A surface that mixes hydrophobic and charged side chains sets a binder two tasks: covering the nonpolar groups, and leaving each nearby charge with either water or a partner. The Era-type G domain of the GTPase Era from Leifsonia xyli subsp. xyli posed this problem, with leucine, isoleucine and alanine lying among lysine, arginine and glutamate on its helices and a strand. The binder was a nanobody, and both chains are numbered sequentially here, without an antibody numbering scheme.

Target sequence: RAGFVSFVGRPNVGKSTLTNALVGEKIAITSSKPQTTRRAIRGIMHRREGQLILVDTPGVHRPRTLLGERLNTLVESTLGDVDVIGFCVPADERIGPGDRFINERLDDYPRAKKVAIVTKIDSARKTQVAEQLLAVSALREWEAIVPVSAVNSIQLDTLTTELMRLLPV

Starting nanobody: QVQLQESGGGLVQPGGSLRLSCAASGFTDDTDYESWVRQAPGEGREWVSTIEDDDFSKYYADSVKGRFTIARDNVKNTLYLLMDSLKSDDTAVYYCARLPLRGPVKLYWGQGTQVTVSS

In silico complex, binder last:
């Protein structure tokens, strides 16, 4: 089984840190491949059950500049190609309008499976984590909700297992 | 089979009291967060209170602090919310939820119990 996974979320929710903590092996990119394709792929995770390809996903916000519009377009294109979308929110910040905007855009990709990831649990009290898990569950029905810490490597193997379970055979 | 059932809601006058119960069955974990959440008509869900199953630490939203008490009976596997000094703003459907501390969170909700505070 093999498939593509992308993480989405507001800037600074720990998405890049999580991606870097999970990357175990990079995909070789030859000079003949499109430059955009090389920039979109962050790495590959190998397991007994198959391969999970992580693609780079910039934050999604309502655009305020031409650069912001280009980043949103790239995110939507990437989401259309992936098997699983991981929606990231940090445990130590309330869900705000930016998070709700990104969640609403997930409806544009009905074939992608959606997982919620509560990041930065090392920076939050247990009650904040519980409160955020309840708030995230209220946004939509998720295939899974996984609290993690990239910095302290908390539940990264659990997250990998859930993502692998959702990939096509 | 995992199930949560709330009870104890009803119509009460302002300043009155109610005790909500949430009976749980089918759970095997000993370390869970158990919570009350409410939803007023036309509004989103609002976190009310959480108790940790490990050390029984209790946490409350500012809107209910000092008026509501969360409690758990481990023998009956039942979660309670003791509500005192009720206000019209407390009118909502109250749900219990159970969240394990480890693994992927599989959030379990009950069907809800209506609380109406009206004169």

Nothing was assayed, so every structure and every effect on binding was a model's prediction. Each mutant was built on the current lead, the best design up to that point, and compared with it. The first lead was the starting nanobody, which could not be placed reliably on the target.

The binder mutations Leu99→Tyr and Val105→Pro together appeared detrimental to predicted binding. Both lay in CDR3, the third binding loop, where tyrosine added a bulky ring and proline restricted the backbone. Neither design had a trustworthy pose, so no contact explained the result.

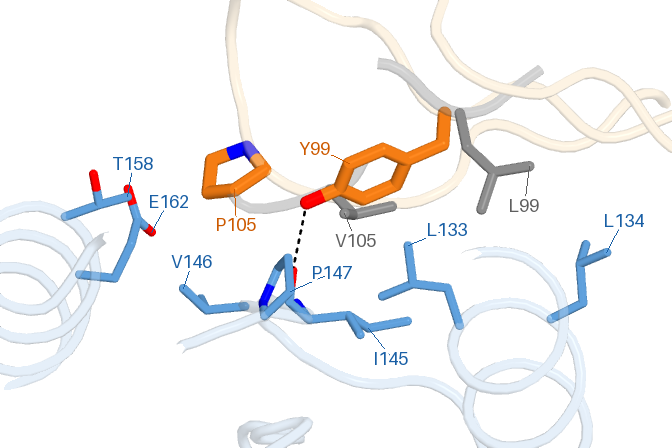
Binder Leu99→Tyr and Val105→Pro near target Leu133, Leu134 and Ile145, with old side chains in gray, new ones in orange and target residues in blue. Each close-up shows one of several predicted models, with close polar atoms joined by dashes; only those that persist from model to model count as bonds in the text.

With Leu99→Phe and Gly103→Leu, modelled binding deteriorated versus the current lead. CDR3 gained nonpolar bulk and gave up a flexible glycine, but its placement remained uncertain and neither mutation could be blamed alone.

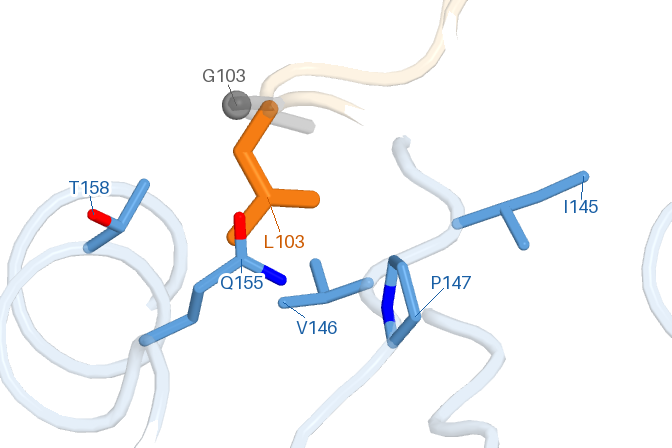
Binder Gly103→Leu with target Ile145, Pro147, Gln155 and Thr158.

What happened to predicted binding with Ala97→Tyr was that it probably went down. A large ring replaced a methyl group at the base of CDR3 and may have crowded the loop, although no dependable pose was available to support that idea.

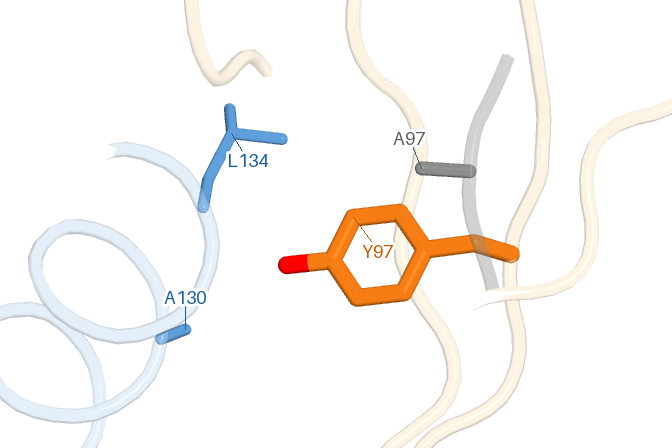
Binder Ala97→Tyr with target Ala130 and Leu134.

The computed interaction between the target and the mutant carrying Gly103→Pro and Val105→Pro suffered. With the binder's existing Pro104, these made three consecutive prolines. Such a stiff stretch may have denied CDR3 a useful shape, but its contacts were unresolved.

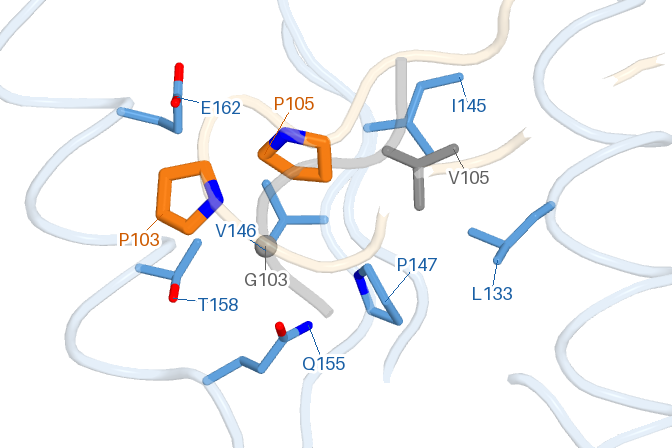
Binder Gly103→Pro and Val105→Pro with target Leu133, Ile145 and Gln155.

The mutant combining Gly103→Gln and Pro104→Lys was expected to bind more weakly than the current lead. Glycine and proline often shape turns, so two long polar side chains could have altered this part of CDR3. Again, no reliable complex emerged.

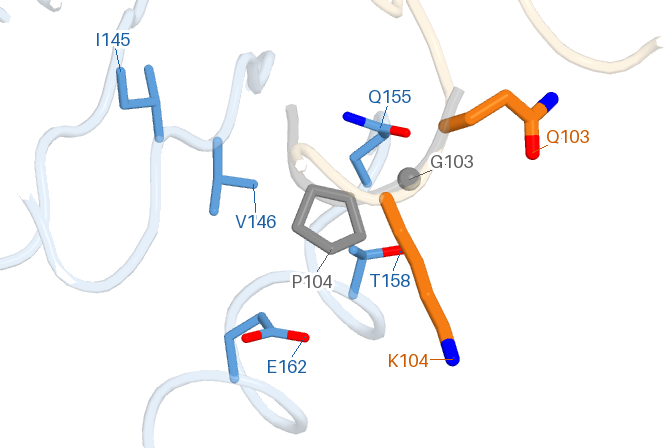
Binder Gly103→Gln and Pro104→Lys with target Gln155, Thr158 and Glu162.

The predicted verdict on Glu52→Ser in the binder was that binding worsened. This CDR2 mutation removed both reach and negative charge. Either might have mattered, and without a settled pose they could not be told apart.

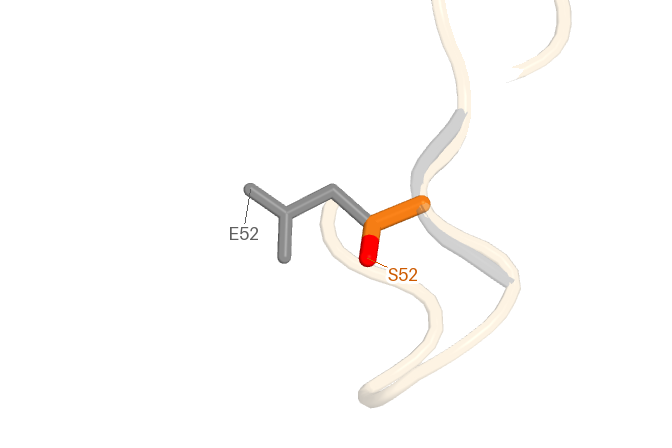
Binder Glu52→Ser, with the old binder laid onto the new pose and no target residue close enough to be drawn.

Tyr59→Asn with Pro104→Trp appeared harmful to modelled binding. CDR2 lost an aromatic ring, while CDR3 exchanged a compact proline for the largest side chain. The nanobody's position was still undefined, leaving the cause open.

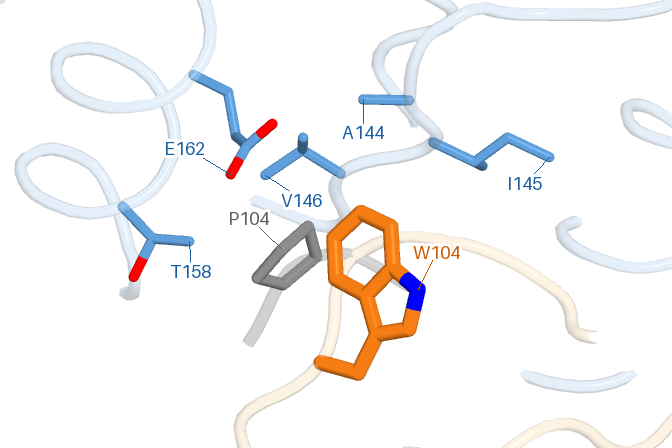
Binder Pro104→Trp with target Ala144, Val146, Thr158 and Glu162.

With Tyr33→Leu, predicted binding improved over the current lead. A credible pose now emerged, in which this CDR1 leucine rested against target Lys126 and Ala130. Leucine suits the methyl group of alanine and the hydrocarbon stem of lysine, and it may have fitted where tyrosine was too large. This mutant became the current lead.

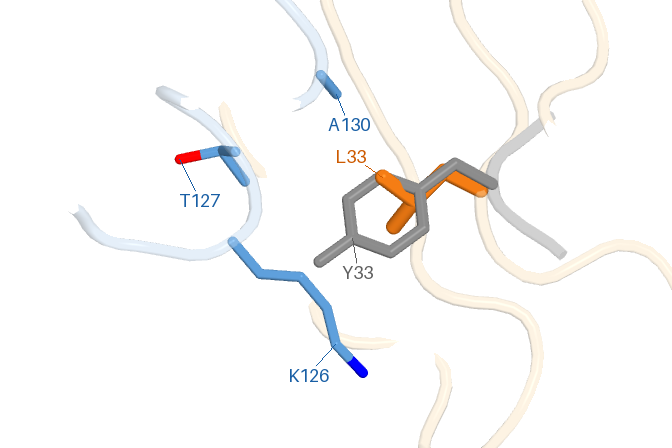
Binder Tyr33→Leu with target Lys126, Thr127 and Ala130.

When Val105→Leu was introduced, computed binding went down sharply. In the current lead, binder Val105 nestled against target Leu133, Ile145 and Pro147, and its backbone formed a hydrogen bond with that of Ile145. The mutant could no longer be placed with confidence. Valine is short, branches near the backbone and favors extended conformations, so it plausibly suited this target strand better than the longer leucine, although both are hydrophobic.

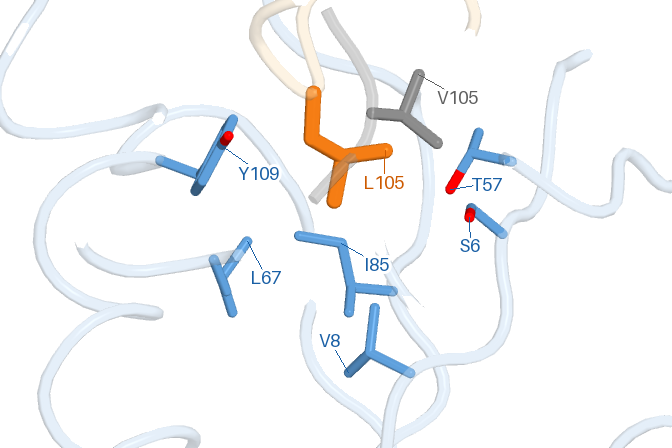
Binder Val105→Leu, with the old binder laid onto the new pose and target Val8, Leu67, Ile85 and Tyr109 among the residues drawn.

The modelled interaction with the target benefited from Leu33→Asp and Phe56→Gly. Binder Asp33 gave up the leucine's contacts with target Lys126 and Ala130, and position 56 in CDR2 had no persistent contact before or after. Elsewhere, the binder's framework Trp47 came to lie against target Thr127 and Ala130, and binder Tyr59 against target Lys126, while binder Asp54 lost its salt bridge to that lysine.

The gain therefore seemed indirect: trimming hydrophobic side chains may have let other aromatic rings settle onto the helix. Neither mutation was tested alone, and both were carried forward.

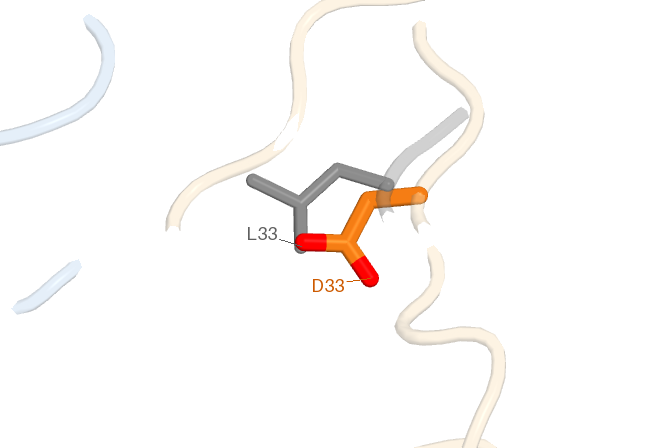
Binder Leu33→Asp, with the old binder overlaid on the new pose and no target residue near enough to be shown.

The mutant bearing Thr31→Asp and Lys106→Arg was expected to bind more strongly than the current lead. Position 31 in CDR1 made no lasting target contact in either form. In CDR3, Lys106 had also lacked one, but Arg106 formed a salt bridge with target Glu162, while approaching the like charge of target Arg165. Arginine's broad, flat end pairs well with a carboxylate, which may have outweighed that repulsion. A contribution from Asp31 could not be excluded, and both mutations entered the current lead.

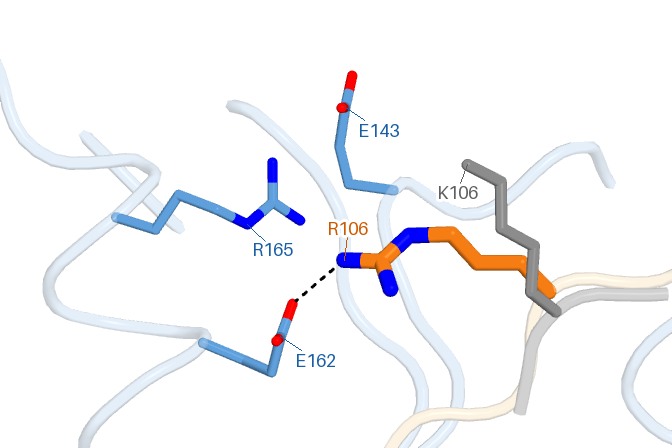
Binder Lys106→Arg with target Glu143, Glu162 and Arg165.

For Leu101→Lys with Val105→Pro, the computed verdict was that binding worsened greatly. Binder Leu101 had leaned on target Lys126 and Ala130, while Val105 had met target Leu133 and Ile145 and hydrogen-bonded to the latter's backbone. The mutant had no reliable pose. A new lysine beside target Lys126 could have been repelled, and proline could have distorted the strand contact, but their shares were unknown.

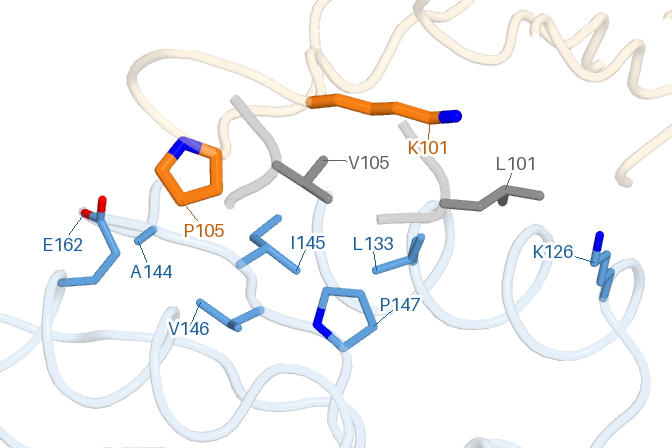
Binder Leu101→Lys and Val105→Pro with target Lys126, Leu133 and Ile145.

Val105→Pro with Leu107→Met appeared detrimental to predicted binding, though with some doubt. Binder Leu107 had only grazed target Ser137, whereas the longer, flexible methionine packed against both Leu133 and Ser137. The pose shifted, and Pro105 lay against target Ala144 and Glu162 instead of Leu133 and Ile145. It kept a backbone hydrogen bond with Ile145, which proline can accept but cannot donate.

Meanwhile, binder Gly103 lost its backbone hydrogen bond to target Gln155, and binder Pro104 lost its hold on target Thr158 and Glu162. The new packing apparently did not repay those losses, and the current lead stayed.

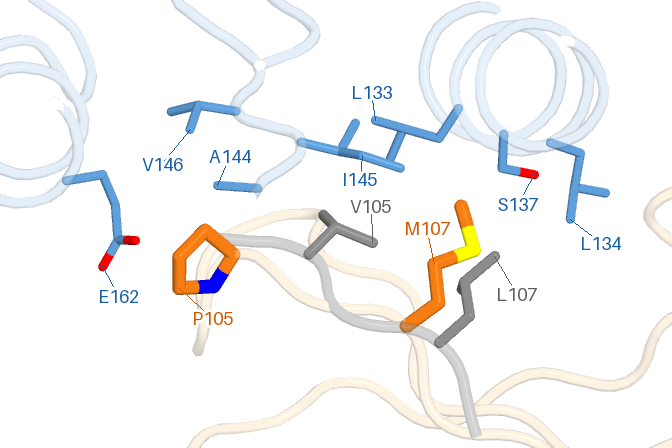
Binder Val105→Pro and Leu107→Met with target Leu133, Ser137, Ala144, Ile145 and Glu162.

With Leu99→Tyr and Val105→Pro, now made on the updated design, modelled binding deteriorated steeply versus the current lead. Binder Leu99 had only brushed target Ala130 and Leu133, while Val105 had supplied its packing and backbone bond at target Ile145. No credible pose survived. Tyrosine may have needed more room than that light contact allowed, or losing valine may have been enough.

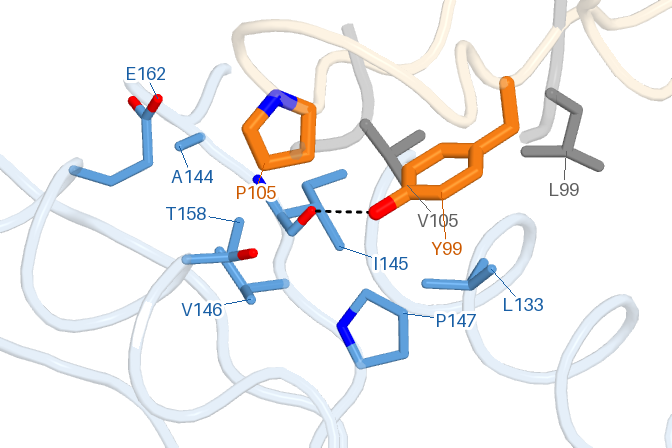
Binder Leu99→Tyr and Val105→Pro with target Leu133, Ile145, Pro147 and Glu162.

The best design overall carried Thr31→Asp, Tyr33→Asp (by way of leucine), Phe56→Gly and Lys106→Arg. It was predicted to bind far better than the starting nanobody, and its interface was modelled with moderate confidence.

Final nanobody: QVQLQESGGGLVQPGGSLRLSCAASGFTDDDDDESWVRQAPGEGREWVSTIEDDDGSKYYADSVKGRFTIARDNVKNTLYLLMDSLKSDDTAVYYCARLPLRGPVRLYWGQGTQVTVSS

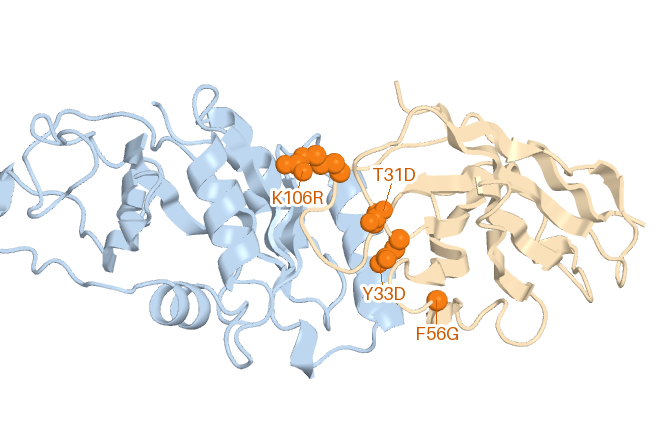
The final complex, with the target in pale blue, the binder in pale orange and the side chains that differ from the start as orange spheres.

The predictions favored a binder whose CDR3 met the target strand with a compact, branched Val105, packed against target Leu133 and Ile145 and bonded to the Ile145 backbone. Around it, nonpolar Leu101 covered target Lys126 and Ala130, flexible Gly103 bonded to target Gln155, and Pro104 rested on target Thr158 and Glu162. Positively charged Arg106 paired with that same glutamate.

Beyond CDR3, the favored design laid hydrophobic and aromatic side chains along the target helix: binder Val37 and Trp109 on Leu134, binder Trp47 on Thr127, Ala130 and Glu131, and binder Tyr59 on Lys126. The binder's acidic Glu52 formed a salt bridge with that lysine, which may explain why serine had fared worse. Position 33 did better with residues smaller than tyrosine and needed no direct contact.

The predictions argued against leucine at binder position 105, against serine in place of Glu52, and probably against tyrosine at 97. They also disfavored every pair of mutations that included proline at 105, an aromatic ring at 99, lysine at 101, or a replacement for Gly103 or Pro104, although none of those changes was tested alone.